# Designing a minibinder against holo-ACP synthase

The target was holo-ACP synthase from Corynebacterium sanguinis, the enzyme that attaches phosphopantetheine to acyl carrier protein.

Target sequence: MHKIFERFLPAALRGPRAESAGPVPAPYVRVGCDVAAISDVQWAMDRFGDRYLTRVFGLSGPLSRYELSPQHLAGKFAAMEAVAKILDVRATSVPLGDIEIVNNPSGRPSVVLHRRASEVARALGVQAWDVSISHEADTAFAVAVATGLAGRGGQTQETQSSQFRQV

Starting minibinder, 87 residues: MTGDIDASTAEEVYEAAMRYLRENGLLEAFSEEQRDALTDIFLEALAALSRGRPFEIADEADGVLFEISGERDGDRLRVRLRVERED

Backbone model:
């Protein structure tokens, strides 16, 4: 069997189509990862208390309803940073507090974007997020993955097939 | 006034910055608004140092400009604190 047809056909299945019609969104995957020192988070919590939590994590209201262990917060911080890397944001674009890491009932983390972060993700054509967090010794580590369609972001509304993970 | 800090942890950076400000008579002279601005830029700097990216953060309170900049270089934190009065 000659494989010339497979080589031609897989181009249509494996990568962006270079079609004669106008721009066609191409699927993509972006990965970001980051680490955070648990001891740095613990020290900041001890020294600055609620001000640290409010300023860096955007938490408000009665703080007793949040999981505030330094390990959990360092994991959330690493995940927020991993997402920020995927959004390729500079100091001017996305406040870290616009990126929220929430746990579903099973304890699995998920990504919720607000305000500026949501706008940037939409412009990039992001449709879905996943994130995983791990801890070992003094290090929290997170990997974030985004999938989406490259092209003219902003055409797709949340009620259509292009969806951001929302809570 | 400019203070350069080379340390290994966020705590060491903060302690060195506070010592610098005390030794220069600035910390005790700051108003409550100036202390708040200083605390806020440190909290933003601590977040940025965890990212390992170069950063520069500035704020102003009661005629004093606060600027903190730096980066994580391997296991070292290299930070510059600048405090300037506006006449």
């Amino acid at each position: 069997m000659h494989k010339i047809f497979e080589r031609f056909l897989p181009a249509a299945l494996r990568g962006p189509r270079a079609e004669s019609a106008g721009p066609v969104p191409a699927p993509y995957v972006r990965v970001g990862c980051d680490v955070a020192a648990i001891s740095d988070v613990q020290w900041a919590m001890d020294r600055f208390g609620d001000r640290y939590l409010t300023r860096v994590f955007g938490l408000s209201g009665p703080l007793s309803r949040y999981e505030l262990s330094p390990q959990h917060l360092a994991g959330k911080f690493a995940a927020m940073e991993a997402v920020a890397k995927i959004l390729d944001v500079r100091a001017t674009s996305v406040p870290l507090g616009d990126i929220e890491i929430v746990n579903n009932p099973s304890g699995r983390p998920s990504v919720v974007l607000h305000r500026r972060a949501s706008e940037v993700a939409r412009a990039l054509g992001v449709q879905a997020w996943d994130v995983s967090i791990s801890h070992e010794a003094d290090t929290a580590f997170a990997v974030a993955v985004a999938t989406g369609l490259a092209g003219r972001g902003g055409q797709t509304q949340e009620t259509q097939s292009s969806q951001f993970r929302q809570v | 006034m400019t203070g350069d800090i080379d340390a290994s942890t966020a705590e060491e950076v903060y302690e060195a910055a506070m010592r610098y400000l005390r030794e220069n008579g600035l910390l005790e002279a700051f108003s409550e608004e100036q202390r708040d601005a200083l605390t806020d830029i440190f909290l933003e700097a601590l977040a940025a140092l965890s990212r390992g990216r170069p950063f520069e953060i500035a704020d102003e309170a009661d005629g004093v400009l606060f600027e903190i900049s730096g980066e994580r270089d391997g296991d070292r934190l290299r930070v510059r604190l600048r405090v300037e009065r506006e006449d």

All structures and outcomes described here were computed, and none was tested at the bench.

The site combined a helical surface of aromatic residues, Trp43, Phe48, Tyr52 and Phe77, with the charged Arg47, Arg51, Arg55 and Glu81. From the binder's first helix, Glu11 and Tyr14 lay against target Trp43. Its second helix set Thr39, Leu43 and Leu46 on target Phe48, while Asp36, Asp40 and Glu44 paired with target arginines. Both chains had an Asp40 and an Arg51.

Each variant was built from and compared with the best design so far, called the reference.

## The second helix and the loop after it

Variant 1 put tyrosine in place of binder Thr39 and tryptophan in place of Asp40. Predicted binding was much weaker. Thr39 had rested on target Phe48 and Arg51, and Asp40 had formed salt bridges with target Arg51 and Arg55. The variant could not be placed reliably, so crowding by the rings and loss of charge were only plausible causes.

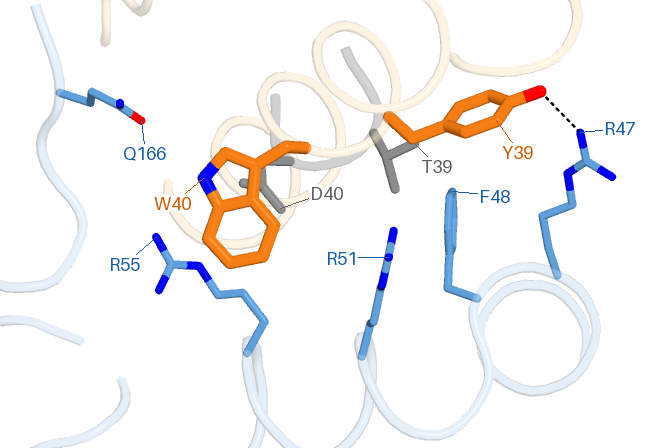
Tyrosine in place of Thr39 and tryptophan in place of Asp40, with old side chains gray, new ones orange and target residues, including Phe48, Arg51 and Arg55, blue. These views use one predicted model apiece and draw its polar contacts as dashes; the text goes by what most predictions agree on, which may be fewer bonds.

Variant 2, with glutamate in place of binder Asp40, tryptophan in place of Glu44 and leucine in place of Ser50, came out behind in the prediction. The original acids had both paired with target Arg55, and the serine had touched target Phe77. No dependable complex emerged to show which substitution mattered.

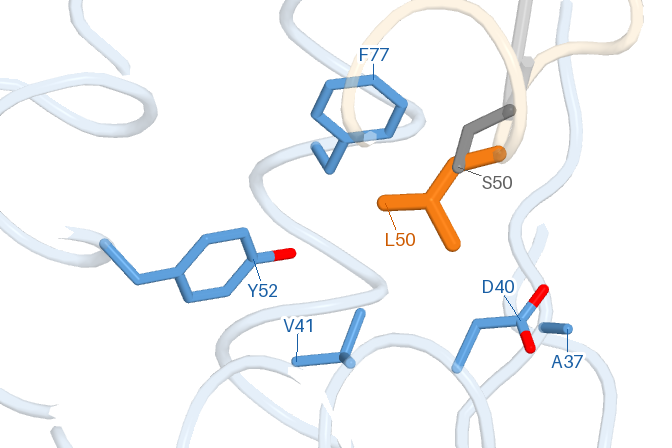
Leucine in place of Ser50, near target Asp40, Tyr52 and Phe77.

Variant 3 had isoleucine in place of binder Ala47, and predicted binding was much stronger. Alanine had only grazed target Val56, Phe77 and Glu81, whereas isoleucine packed against target Arg55 and Val56. The larger, branched hydrocarbon probably filled space that a methyl group had left open. Elsewhere, binder Arg53 gained a salt bridge to target Asp88, and binder Asp40 kept its charge pairing with target Arg55 but lost the packing. This variant became the reference.

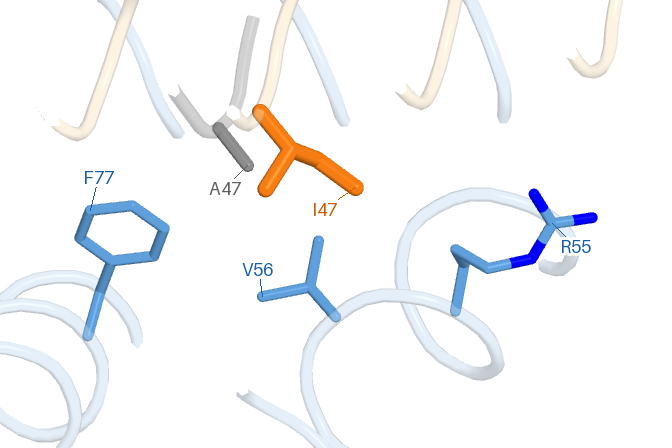
Isoleucine in place of Ala47, with target Arg55, Val56 and Phe77.

Variant 4 combined serine in place of binder Asp40, methionine in place of Arg51 and glutamate in place of Arg53. Predicted binding was essentially unchanged. Serine traded the salt bridges for a hydrogen bond to target Arg51, and methionine kept contact with target Leu96 but lost Glu81. Reversing the charge at position 53 exchanged target Glu81 and Asp88 for Arg90. The new contacts may have offset the losses, and the reference was retained.

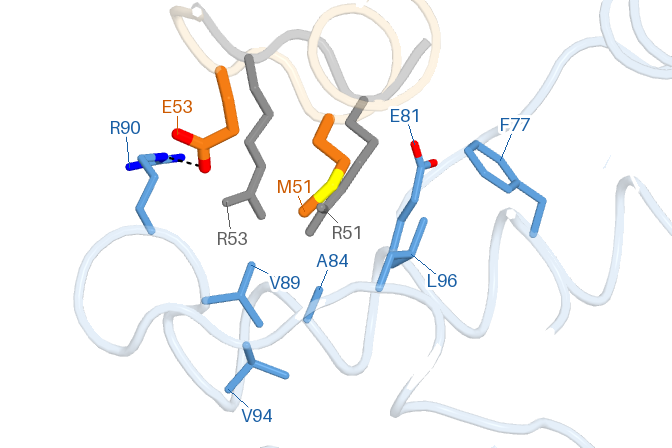
Methionine in place of binder Arg51 and glutamate in place of Arg53, near target Glu81, Arg90 and Leu96.

## Around target Arg55 and Phe77

In variant 5, isoleucine in place of binder Glu44 and aspartate in place of Glu86 were computed to be strongly unfavorable. Glu44 had lain against target Arg55 in a salt bridge, which isoleucine could not form, while Glu86 had no lasting target contact. The lost charge pair was a reasonable suspect, but the variant's position was too uncertain to confirm it.

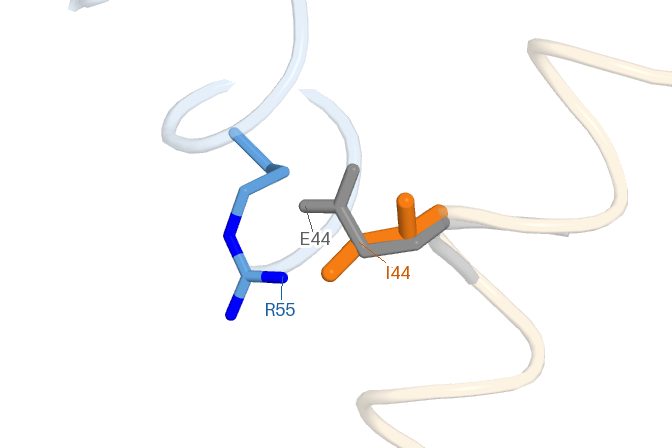
Isoleucine in place of Glu44 beside target Arg55, with the variant laid onto the earlier pose.

Variant 6 carried glutamate in place of binder Asp40 and arginine in place of Leu65, and came out ahead in the prediction. Glu40 preserved the salt bridges to target Arg51 and Arg55 and added packing against that Arg51, plausibly through its extra methylene. Arg65, on a strand, made no persistent target contact, though an indirect contribution could not be excluded. Both substitutions joined Ile47 in the reference.

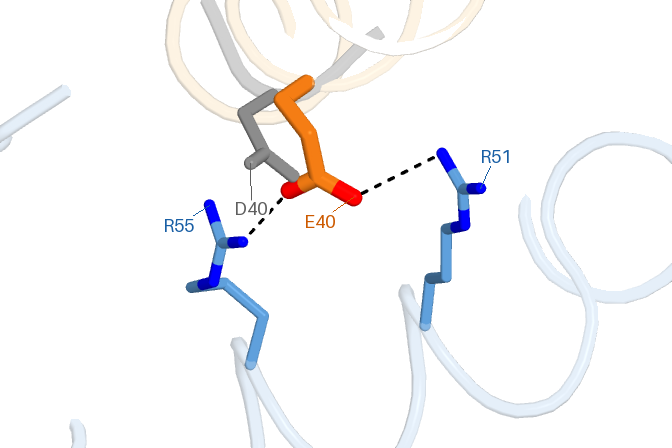
Glutamate in place of binder Asp40, with target Arg51 and Arg55.

Variant 7 had only isoleucine in place of binder Glu44, which was expected to hurt. Isoleucine touched target Arg55, but the salt bridge was gone. Nonpolar contact apparently did not repay the loss of a complementary charge.

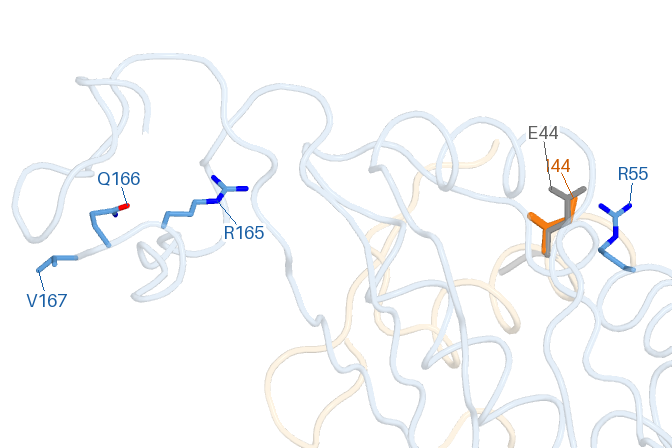
Isoleucine in place of Glu44, near target Arg55, Arg165 and Gln166.

With isoleucine in place of binder Ser50, variant 8 fell far behind in the prediction. The new side chain kept the contact with target Phe77 and also reached target Asp40, while binder Ile47 gained contact with target Tyr52. Added contact was therefore no guarantee of improvement. Pressing a bulky hydrocarbon against a carboxylate may have been costly where a small polar serine had fitted.

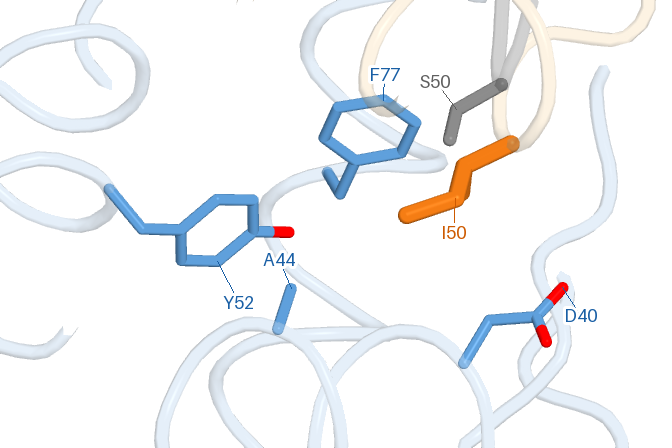
Isoleucine in place of Ser50, among target Asp40, Ala44, Tyr52 and Phe77.

Variant 9 put proline in place of binder Glu40, and predicted binding weakened sharply. The glutamate had bridged target Arg51 and Arg55, and no trustworthy arrangement was found with proline. Lacking both a charge and a backbone amide hydrogen, proline probably disturbed the helix as well as the pairing.

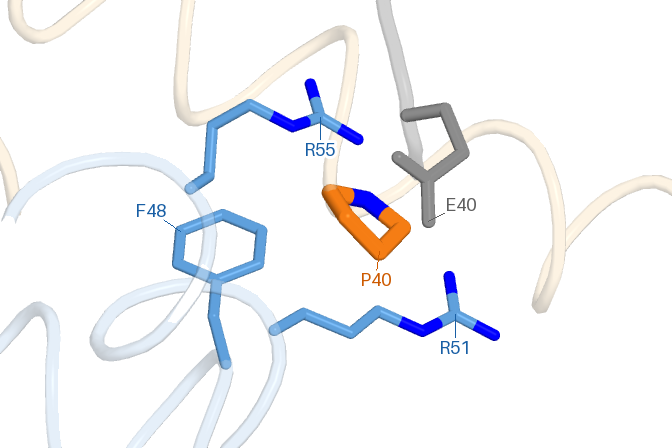
Proline in place of Glu40, superimposed on the earlier pose near target Phe48, Arg51 and Arg55.

## The helical face and the neighboring strand

Variant 10 introduced histidine in place of binder Glu11, phenylalanine in place of Ile47 and lysine in place of Arg51. The set was computed to be highly unfavorable. His11 stayed on target Trp43 and hydrogen-bonded to target Asp40. Phe47 kept target Val56 but exchanged Arg55 for Phe77, and Lys51 formed its salt bridge with target Asp34 instead of Glu81. The binder shifted, and its Arg53 lost target Asp88. The ring may have fitted less well than isoleucine, but its effect was not isolated.

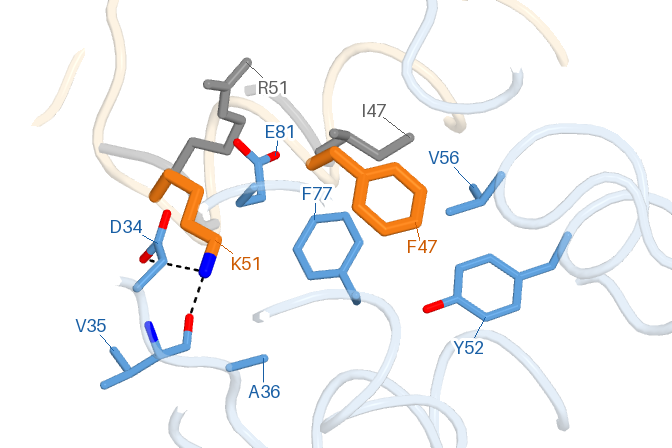
Phenylalanine in place of Ile47 and lysine in place of binder Arg51, near target Asp34, Val56, Phe77 and Glu81, with the old binder laid onto the new pose.

Variant 11, with proline in place of binder Phe55, had weaker predicted binding. Neither residue at this strand position held a target contact. Even so, binder Arg53 lost its salt bridges to target Glu81 and Asp88, while binder Phe42 gained contact with target Phe48. Proline may have reshaped the adjoining loop.

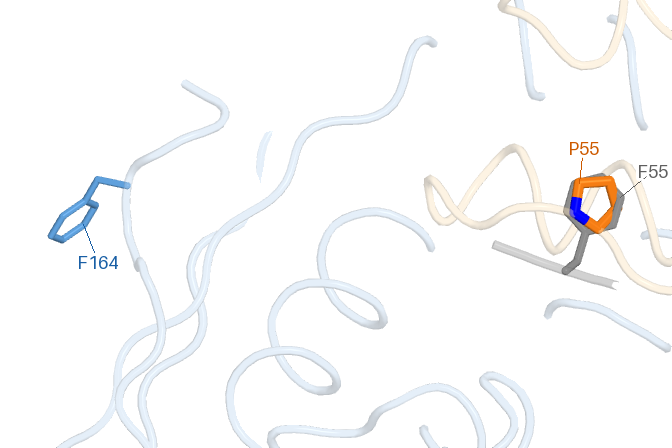
Proline in place of Phe55, with target Phe164.

Variant 12 had methionine in place of binder Tyr14, proline in place of Leu43 and tyrosine in place of Arg51, together expected to hurt greatly. Tyr14 had covered target Trp43, Arg47 and Phe48, and Leu43 had nestled among target Phe48, Arg51, Tyr52 and Arg55. Binder Arg51 had paired with target Glu81. The variant gave no reliable complex. A helix-breaking residue at the center of the interface was a likely cause, though all three positions had carried contacts.

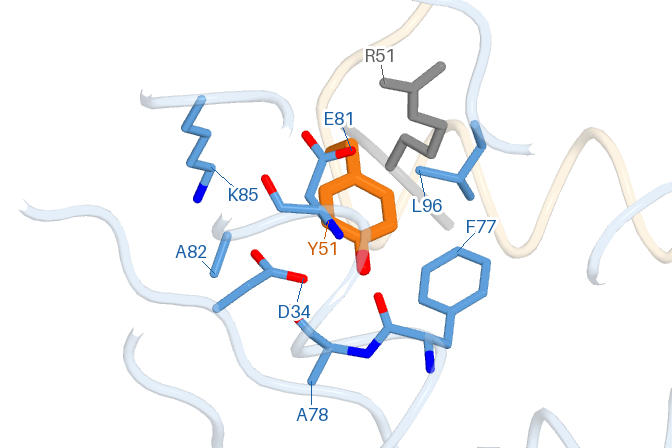
Tyrosine in place of binder Arg51, overlaid on the earlier pose near target Phe77, Glu81 and Leu96.

Variant 13 combined tyrosine in place of binder Ile41, isoleucine in place of Glu44 and valine in place of Ile57. It came out far behind in the prediction. Ile44 again touched target Arg55 without a salt bridge. Binder Ser50 and Arg51 also left target Phe77, and binder Arg53 lost target Glu81. Positions 41 and 57 had no steady contacts before or after, but the larger penalty than with Ile44 alone suggested an effect through the binder's own packing.

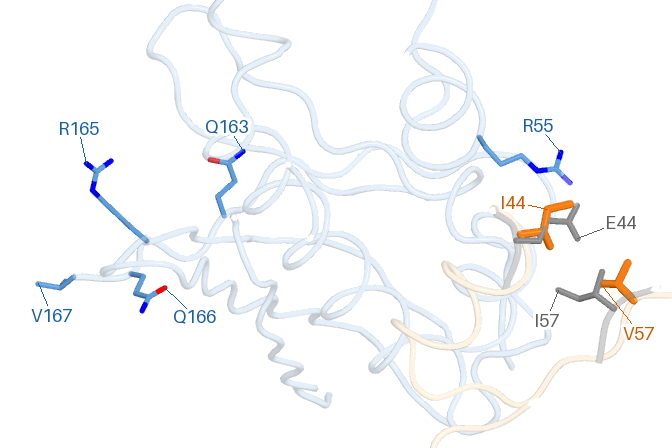
Isoleucine in place of Glu44 and valine in place of Ile57, with target Arg55, Gln163 and Arg165.

For variant 14, tyrosine in place of binder Glu44 and glutamine in place of Glu56 made predicted binding much weaker. Tyrosine gave up the salt bridge to target Arg55 and found no stable partner, and position 56 remained without one. The binder moved, gaining a hydrogen bond from Glu11 to target Trp43 but losing contacts that included Ile47 against target Arg55. This again fitted a preference for an acid at position 44.

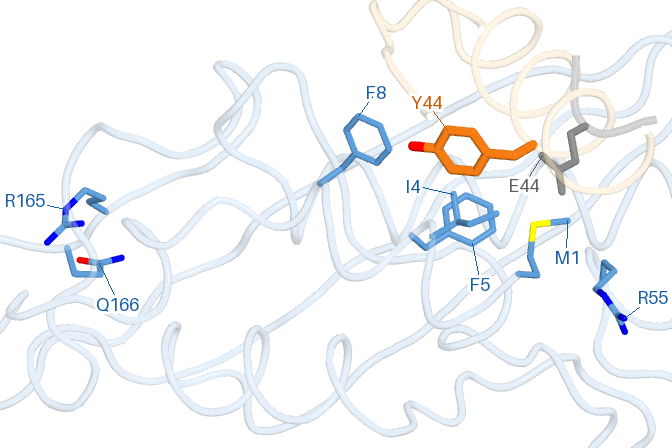
Tyrosine in place of Glu44, with target Phe5, Phe8, Arg55 and Arg165.

## The end and middle of the second helix

Variant 15 put tryptophan in place of binder Ala48, aspartate in place of Gly52 and asparagine in place of Asp59. The combination was computed to be favorable. Where alanine had made no lasting contact, tryptophan lay against Arg90 and Ala91 in a target loop. Asp52 only brushed target Arg90, and Asn59 had no target partner.

As the binder shifted, its Ile47 exchanged target Arg55 for Leu96, and its Arg51 left target Phe77 and Leu96 and hydrogen-bonded to the backbone of target Arg90. The broad indole ring plausibly extended the interface, although the three substitutions were not separated. All entered the reference.

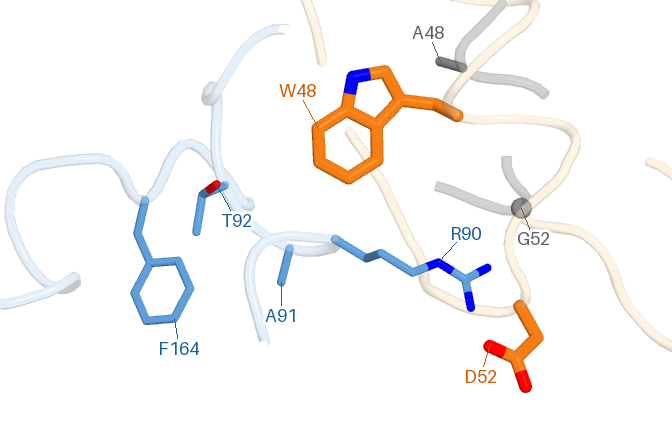
Tryptophan in place of Ala48 and aspartate in place of Gly52, beside target Arg90, Ala91 and Thr92.

Variant 16 carried threonine in place of binder Ile47, tryptophan in place of Arg51 and threonine in place of Pro54. Predicted binding dropped steeply. Thr47 still met target Val56 and Leu96, though with a smaller, more polar side chain. Trp51 lay against target Glu81, Ala84, Val89 and Leu96 but lacked the arginine's salt bridge and backbone hydrogen bond. Binder Trp48 lost its hold on the target loop, and the new packing apparently fell short of replacing these contacts.

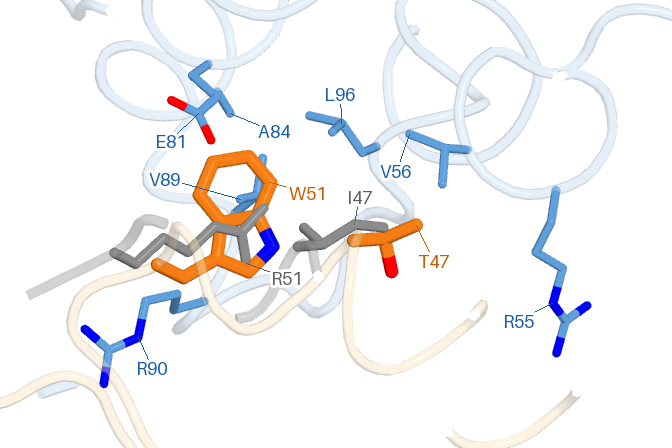
Threonine in place of Ile47 and tryptophan in place of binder Arg51, near target Val56, Glu81, Val89 and Leu96.

Variant 17, with phenylalanine in place of binder Tyr20 and alanine in place of Trp48, came out behind in the prediction. Position 48 lost target Arg90 and Ala91, the binder shifted, and its Arg51 released the backbone of target Arg90. Position 20 had no regular target contact in either form, so the result supported a role for Trp48 without proving it.

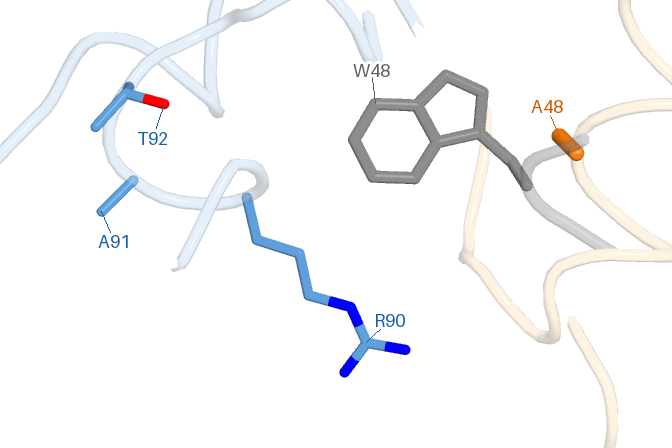
Alanine in place of Trp48, with target Arg90, Ala91 and Thr92.

In variant 18, arginine in place of binder Glu40 and glutamate in place of Leu43 were expected to hurt severely. Glu40 had paired with target Arg51 and Arg55, and Leu43 had rested on those arginines and on target Phe48 and Tyr52. No credible placement was obtained. Repulsion among arginines and burial of an acid in an aromatic patch were both likely costs.

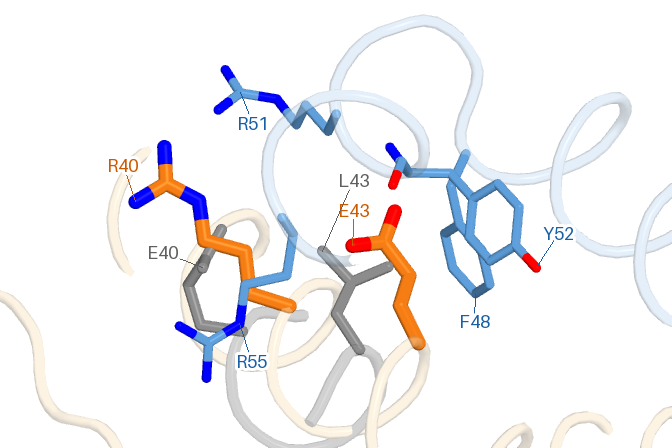
Arginine in place of Glu40 and glutamate in place of Leu43, with target Phe48, Arg51, Tyr52 and Arg55.

## The whole interface

The best design was variant 15, with a confidently modelled interface and much stronger predicted binding than the start. It carried the new residues Glu40, Ile47, Trp48, Asp52, Asn59 and Arg65.

Final sequence: MTGDIDASTAEEVYEAAMRYLRENGLLEAFSEEQRDALTEIFLEALIWLSRDRPFEIANEADGVRFEISGERDGDRLRVRLRVERED

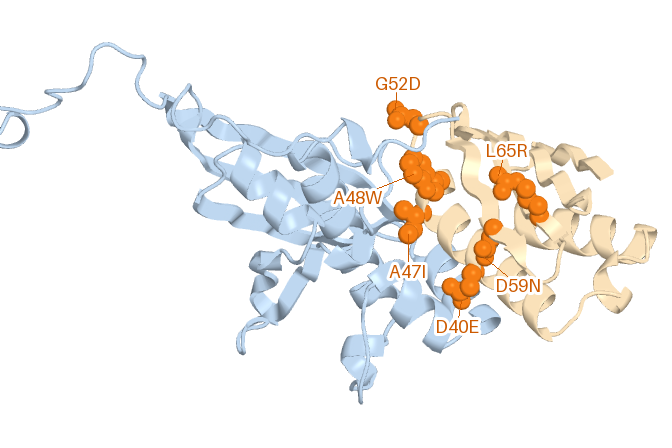
The final complex, with the target pale blue, the binder pale orange and side chains that differ from the start as orange spheres.

The predictions favored an intact binder helix with a nonpolar center: Leu43 and Leu46 on target Phe48 and Tyr52, flanked by Thr39 and by the aromatic Tyr14 of the first helix. The clearest single gain was a branched aliphatic side chain at position 47, against target Val56. A large aromatic at position 48, reaching target Arg90 and Ala91, also appeared useful.

Around that center, they favored acids at binder positions 36 and 40 facing the target arginines, although serine at 40 was tolerated in one combination. Glu44 had no steady contact in the final complex, yet every variant replacing it had fallen behind. Small, polar Ser50 suited the space beside target Phe77, and binder Arg51 linked target Glu81 with the Arg90 backbone, though methionine there was tolerated alongside other changes. The predictions disfavored designs with proline in the second helix or at position 55, bulky hydrophobic residues at 44 or 50, or a positive charge at 40 combined with an acid at 43.